A binder at this site on a Streptomyces DUF1398 domain-containing protein faces a mixed chemical problem: it must cover aromatic and aliphatic side chains while satisfying nearby charges and exposed backbone.

Target: MRQAGVTRCRMAVPANAFLYLTEHGDVVVQGEPLVTGFALAPQFDEAALIAALRADQAGETTFPEFVRGCWDAGIVWYDVDTAARTCTYYGAGGDSYTENYPTVTLP

Starting antibody Fv: VH: EVQLVQSGAEVKKPGESLKISCKGSGYDFTNYRIGWVRQMPGKGLEWMGIIYLEYDLIRYSPSFQGQVTISADKSITTAYLQWSSLKASDTAMYYCAREPPGGSEYSSFLWGQGTLVTVSS VL: DIVMTQTPLSSPVTLGQPASISCRSSQSVLDRLGFIQLSWLQQRPGQPPRLLIYEVSNRASGVPDRFSGSGAGTDFTLKISRVEAEDVGVYYCMQSSNGRTTFGGGTKVEIK

Predicted structure:
Amino acid sequence: MRQAGVTRCRMAVPANAFLYLTEHGDVVVQGEPLVTGFALAPQFDEAALIAALRADQAGETTFPEFVRGCWDAGIVWYDVDTAARTCTYYGAGGDSYTENYPTVTLP
Amino acid sequence: EVQLVQSGAEVKKPGESLKISCKGSGYDFTNYRIGWVRQMPGKGLEWMGIIYLEYDLIRYSPSFQGQVTISADKSITTAYLQWSSLKASDTAMYYCAREPPGGSEYSSFLWGQGTLVTVSS
Amino acid sequence: DIVMTQTPLSSPVTLGQPASISCRSSQSVLDRLGFIQLSWLQQRPGQPPRLLIYEVSNRASGVPDRFSGSGAGTDFTLKISRVEAEDVGVYYCMQSSNGRTTFGGGTKVEIK
């Protein structure tokens, strides 16, 4: 990702699609949509989001299950900033939650 | 500086118990995970299981569930792999590996040097 | 679990000639941050494995540029552009998406 010039990407939760910002224009990686048609996002629920994050980090859920957990927590998209090493999760009403992800300590 | 150091080689008889160790140093031990990997003589790598030190959770591969015990002592930054009753088929090299926490941008392992376990009558 | 299928099982190669190793995953190895968690390990005879390539195409520190990784979706390739004697060993692909690690069966590279 970084070697390809990607500095940020957005995950569109109901569409299940990654949008990568590259120096050659934006690239989409489309998964199986979670929601088709028009649907209202649930209420933003930070505790539910944190539970979904913890389950993912512990290897308890698959990626499709994580995406479902995000939607059920009211997340409509999240942004990954590879320079800042942050991931920010947004609700439809303007609420957000930011996680920092660590650099791996290599030998 | 950052390293995993495993206990020395073991020669055992069937039916004996064994506990081997993996000491991590040069990093914040509880922020990472320790996995165990078996390599039977002349064979490939097999993931045995993992301890999620940040959550105090242990997960086993289905093939190893009930066959071994994974544990850790955070106070001495050491993970363990343990058998209650060894079999000749347990003869193998055993590696510990540090896995990055979930959500990390790297999928890299830091590998221990290995512990050779030989079980023979 | 995600099954990783490697081909070939053995790759005898003339010194200075290229080698190519294929790895296929049974499902996506994309993590929640959009990283493709596909790595290659090198195990020289009598040594523990070491990280060679991470996130499909990134060389680990100290890995010579004759090693390159590529791939997309579920199909990945490790290439050695000019095999040297020190490259003898077994190469494994590995995935660690969502903390669930699985390995390919390995490919033995040897000089013929």

Every structure here is predicted, and every verdict on binding is computed from those structures rather than measured. Numbering is sequential along each chain. Binder residues carry VH or VL, and the others belong to the target. Each round changes the template, the best design so far.

## Round 1

Q: Is VH Y55->S/E105->R with VL L33->Y/N58->I enhancing, neutral or detrimental?

A: About neutral in the prediction, so the template stays. VH 105 loses salt bridges to R2 and R85, and VH 55 and VL 58 lose hydrogen bonds to Q57 and Q3. VL Y33 adds one to E99, perhaps compensating.

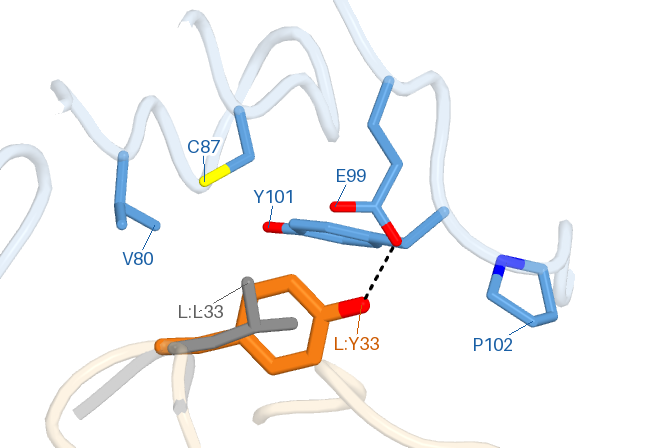
VL L33->Y near V80, C87, E99 and Y101, with the old side chain gray, the new orange and target residues blue. Only one of the repeated predictions is pictured each time, with dashes for its possible hydrogen bonds; a bond that most other predictions lack is treated as absent in the text.

## Round 2

Q: Imagine the template with VH N31->D/S107->P and VL D31->N/R32->Y. How would affinity compare?

A: Predicted affinity is higher, and this becomes the template. VL 32 trades salt bridges with D56 and E99 for a hydrogen bond to Q57, still lying against L53, F63 and F66. A ring may suit that greasy pocket better, though the other changes, which make little or no contact, could also contribute.

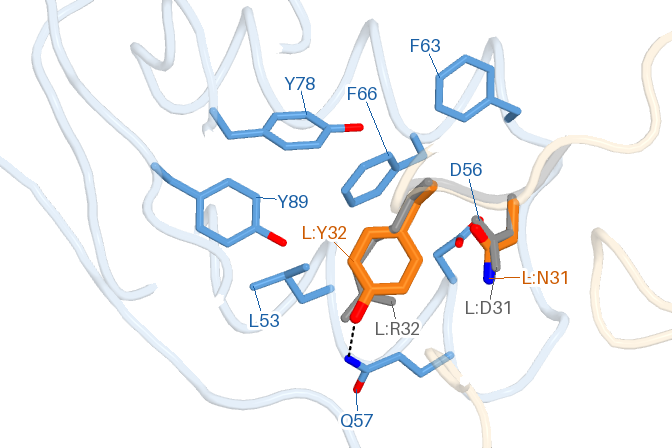
VL D31->N/R32->Y near L53, D56, Q57, F63 and F66.

## Round 3

Q: Which way does binding move with VH Y52->Q and VL Y32->I/L33->V/G34->L?

A: Sharply downward in the prediction. No reliable pose emerges, so the new contacts are unknown. Altering three neighbours that engaged F63, V80 and Y20 may unseat the VL loop.

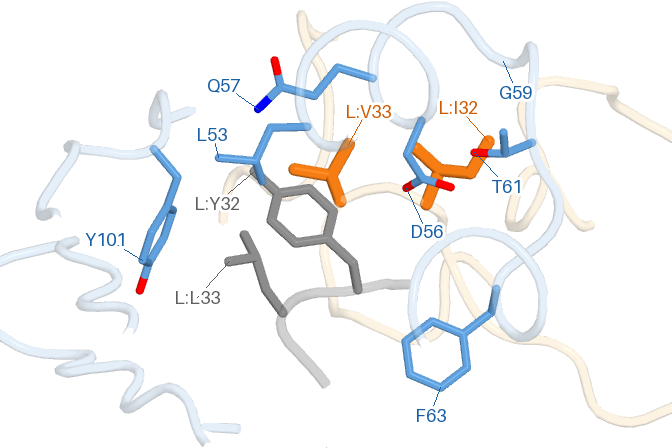
VL Y32->I/L33->V laid onto the template's pose, near L53, F63 and Y101.

## Round 4

Q: Would I regret ordering VL Y32->I/L33->Y/F35->Y?

A: Probably; predicted binding gets worse. VL I32 still meets F63 and F66 but loses the Q57 hydrogen bond, and VL Y33 loses V80. A new bond from VL Y35 to Y101 apparently cannot compensate.

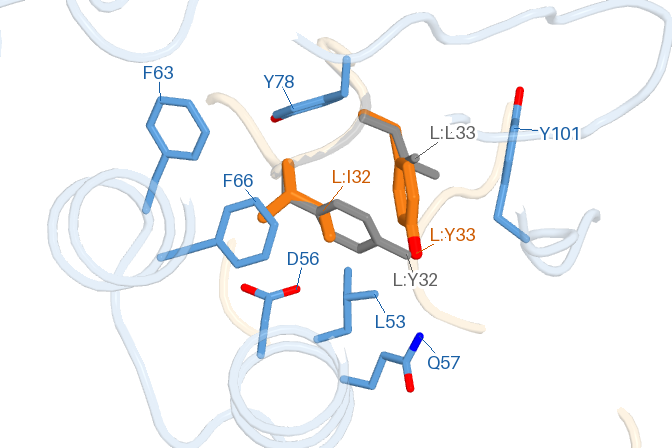
VL Y32->I/L33->Y near Q57, F63, F66 and Y101.

## Round 5

Q: How would you classify VH R33->H with VL L30->M/G34->I?

A: Strongly detrimental in the prediction, with no dependable pose. In the template, VH R33 bonds to the Q57 backbone and the VL G34 backbone to Y20. Histidine may fall short, and isoleucine may distort a turn that glycine allows.

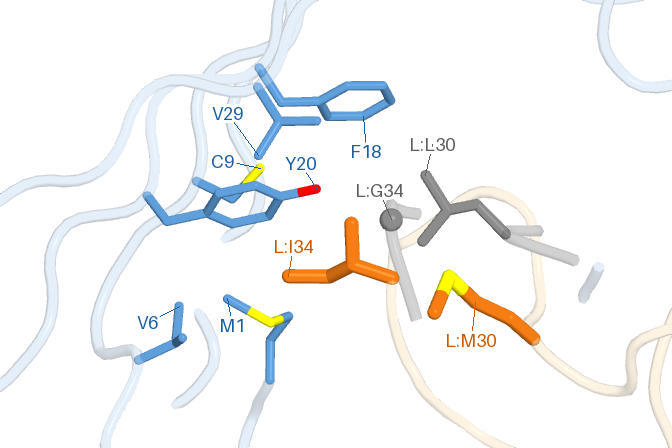
VL L30->M/G34->I near C9, F18 and Y20.

## Round 6

Q: How would a version with VH R59->L/E105->T and VL N31->S/Y54->F compare?

A: Expected affinity is much lower, and the pose is uncertain. Two salt bridges become impossible, VH R59 to E60 and VH E105 to R2. Round 1 tolerated losing the latter, casting more suspicion on the former.

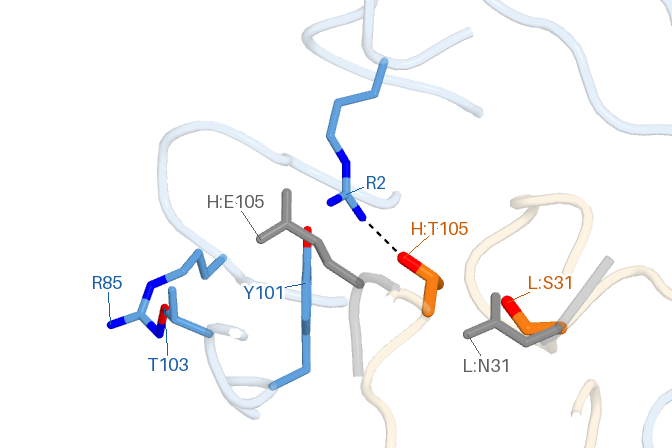
VH E105->T and VL N31->S, with R2, R85 and Y101.

## Round 7

Q: Where do VH Y32->F/Y106->W and VL Y32->F/G34->L take binding?

A: Far downward, as modelled. VL F32 lacks the hydroxyl that bonded to Q57, and VH W106 loses the bond to the V104 backbone. VL L34 gains hydrophobic neighbours, including C9, M11 and F18, so extra contact alone is no guarantee.

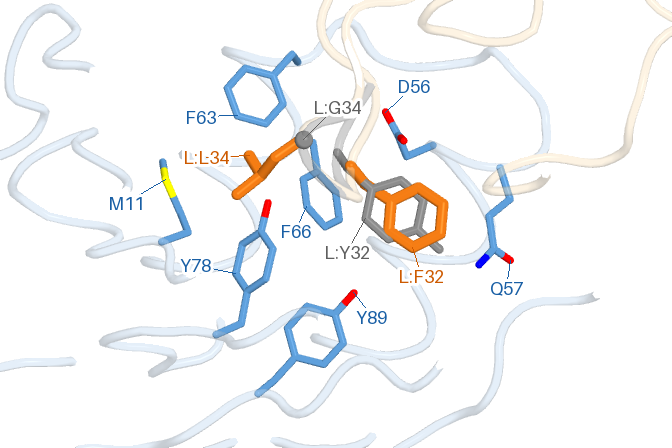
VL Y32->F/G34->L near M11, Q57, F63 and Y78.

## Round 8

Q: Is VH R59->N with VL L33->I an order I'd regret?

A: Probably; computed binding weakens. VL I33 keeps leucine's partners, V80, C87 and Y101, whereas the short, neutral VH N59 gives up the E60 salt bridge. That looks the likelier cost.

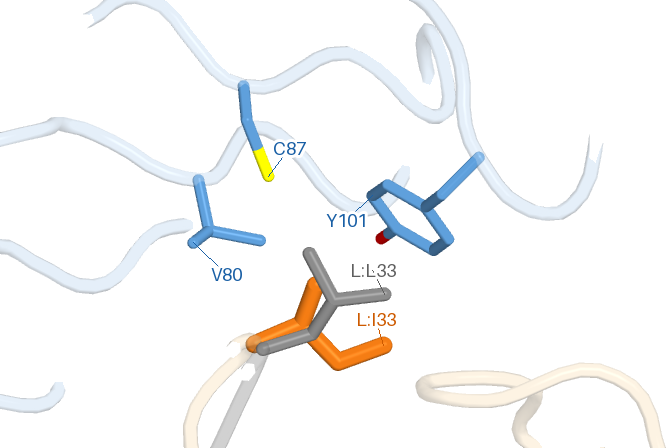
VL L33->I near V80, C87 and Y101.

## Round 9

Q: Does VL Y32->M/L33->W enhance affinity, harm it or leave it alone?

A: It is predicted to harm it greatly. VL M32 loses F63 and the Q57 hydrogen bond, while VL W33 leaves V80 and C87. Tryptophan may be too bulky for leucine's place. The VH R59 salt bridge also disappears.

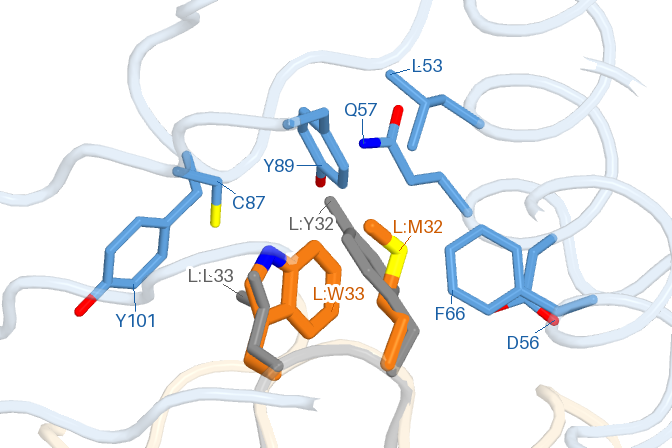
VL Y32->M/L33->W near Q57, F66, C87 and Y101.

## Round 10

Q: Suppose only VH Y32->K/Y52->I and VL S57->K differ. What happens to affinity?

A: It is predicted to be lower. Local contacts explain little, since VH I52 still rests on A58. The cost may be indirect: VH Y55 loses A58, and VH Y106 its bond to V104.

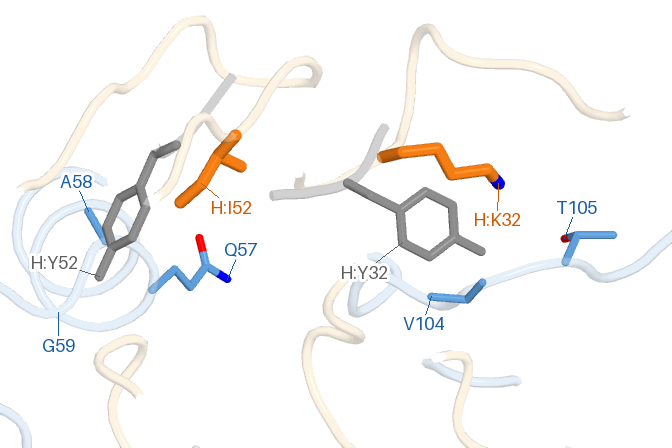
VH Y32->K/Y52->I near A58, V104 and T105.

## Round 11

Q: Which direction does binding take with VH G102->P and VL S97->T?

A: Upward in the prediction, and both changes enter the template. VH P102 settles against the target's P102, while VH D31 and VH Y32 gain V104, although other contacts there are lost. Proline may stiffen the loop usefully. VL T97 makes no lasting contact, but an indirect role remains possible.

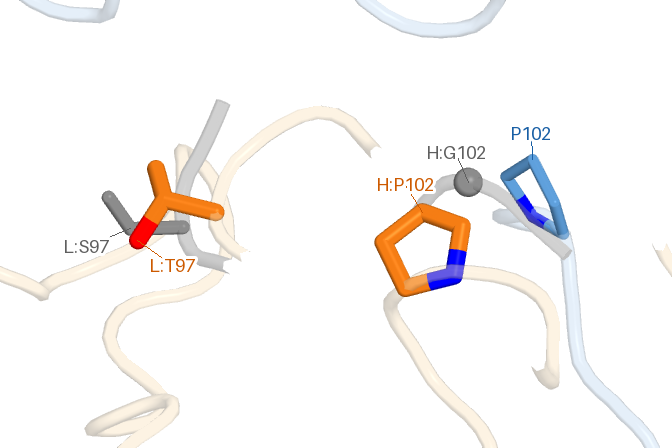
VH G102->P and VL S97->T with target P102, the old binder laid onto the new pose.

## Round 12

Q: Would I be sorry to order VH D28->T with VL V29->L/Q37->L?

A: Probably; modelled binding declines. None of these positions holds the target before or after, yet VH P101 and VH P102 lose contact with target T103 and P102. The replaced residues may support loop shape.

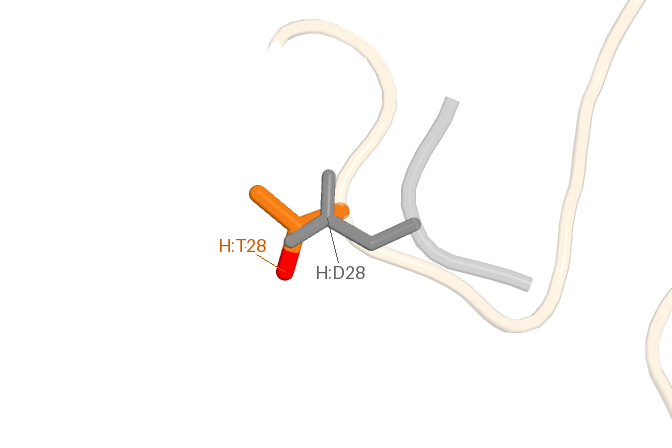
VH D28->T, with no target residue close enough to draw.

## Round 13

Q: What class of effect comes from VH R59->D with VL N31->W/Y32->F/R100->L?

A: A severely detrimental one is predicted, without a trustworthy pose. Aspartate at VH 59 could repel E60. The changes also remove the side-chain groups through which VL Y32 bonded to Q57, and VL R100 to the G59 and E60 backbone.

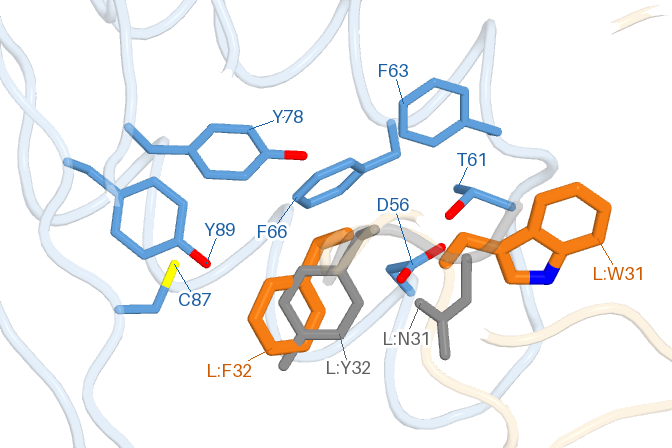
VL N31->W/Y32->F near D56, F63, F66 and Y78.

## Round 14

Q: Picture the template with VH Y32->F/L57->A and VL F35->L. How does affinity compare?

A: It is predicted to be higher, making this the template. VH F32 keeps V104, VH A57 stays marginal, and VL L35 gives up packing against M1, R2 and T82. Smaller side chains may let the interface resettle: new hydrogen bonds join the VH S104 backbone to T103, and VL N98 to D56.

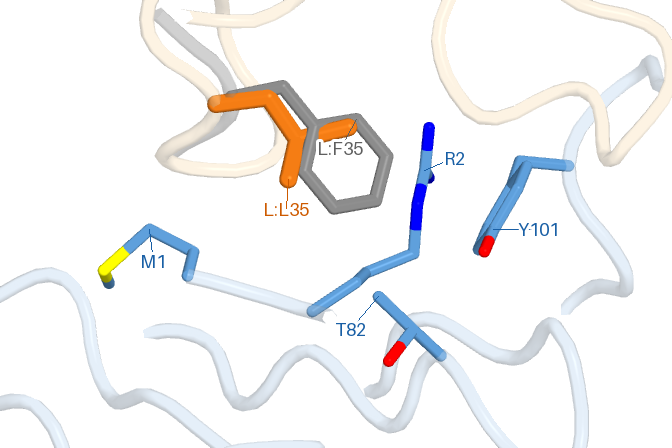
VL F35->L near M1, R2, T82 and Y101.

## Round 15

Q: How does binding shift with VH P101->D and VL N31->S/Y32->R/L33->F?

A: Steeply downward, as computed. VL R32 regains its salt bridges to D56 and E99, but VL F33 loses V80 and VH D101 leaves T103 and V104. Hydrogen bonds from VH G103 and VH S104 to that stretch vanish too, suggesting a displaced loop.

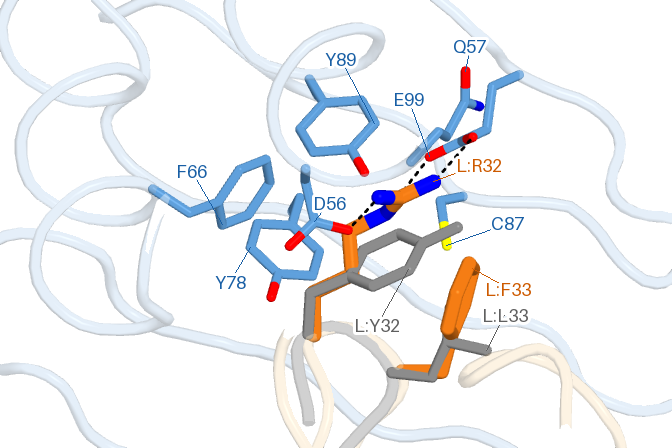
VL Y32->R/L33->F near D56, F66, C87 and E99.

## Round 16

Q: Would ordering VH P101->A/Y106->A with VL R100->K be cause for regret?

A: Very likely; predicted binding is far worse. The alanines lose packing against T103, V104 and L106, presumably being too small, and neighbouring hydrogen bonds go too. VL K100 keeps the charge but loses arginine's bond to the G59 backbone.

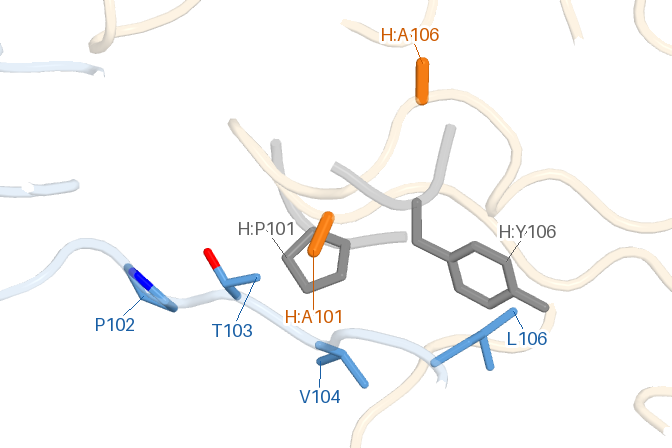
VH P101->A/Y106->A near target P102, T103, V104 and L106.

## What this target wants

The best design comes from round 14 and is predicted to bind far better than the start. It carries VH N31->D/Y32->F/L57->A/G102->P/S107->P and VL D31->N/R32->Y/F35->L/S97->T.

Final design: VH: EVQLVQSGAEVKKPGESLKISCKGSGYDFTDFRIGWVRQMPGKGLEWMGIIYLEYDAIRYSPSFQGQVTISADKSITTAYLQWSSLKASDTAMYYCAREPPPGSEYPSFLWGQGTLVTVSS VL: DIVMTQTPLSSPVTLGQPASISCRSSQSVLNYLGLIQLSWLQQRPGQPPRLLIYEVSNRASGVPDRFSGSGAGTDFTLKISRVEAEDVGVYYCMQSTNGRTTFGGGTKVEIK

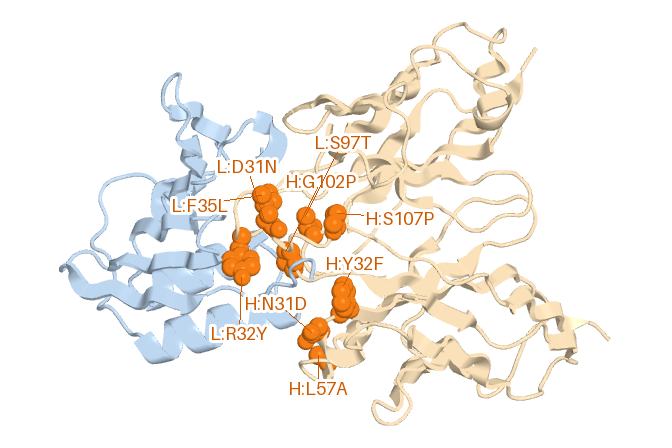
The final complex, with the target pale blue, the binder pale orange and changed side chains as orange spheres.

Because changes came in groups, preferences at single positions are inferences. In the first VL loop, the predictions favor tyrosine at VL 32, its ring against F63 and F66 and its hydroxyl available to Q57. They favor leucine at VL 33 against V80 and Y101, though tyrosine was tolerated once, and glycine at VL 34 beside Y20.

Around Q57 to E60, they favor arginines at VH 33, VH 59 and VL 100 for backbone hydrogen bonds and the E60 salt bridge, with VH Y52 covering A58. Along T103 to L106, they favor a proline-rich VH loop, packing through VH P101 and VH Y106 and hydrogen bonding through VH 103 to 105.

The predictions argue against bulk at VL 34, removing the positive charge at VH 59, replacing VL Y32, or trimming the VH loop's packing residues. Every combination that included one of these fared worse.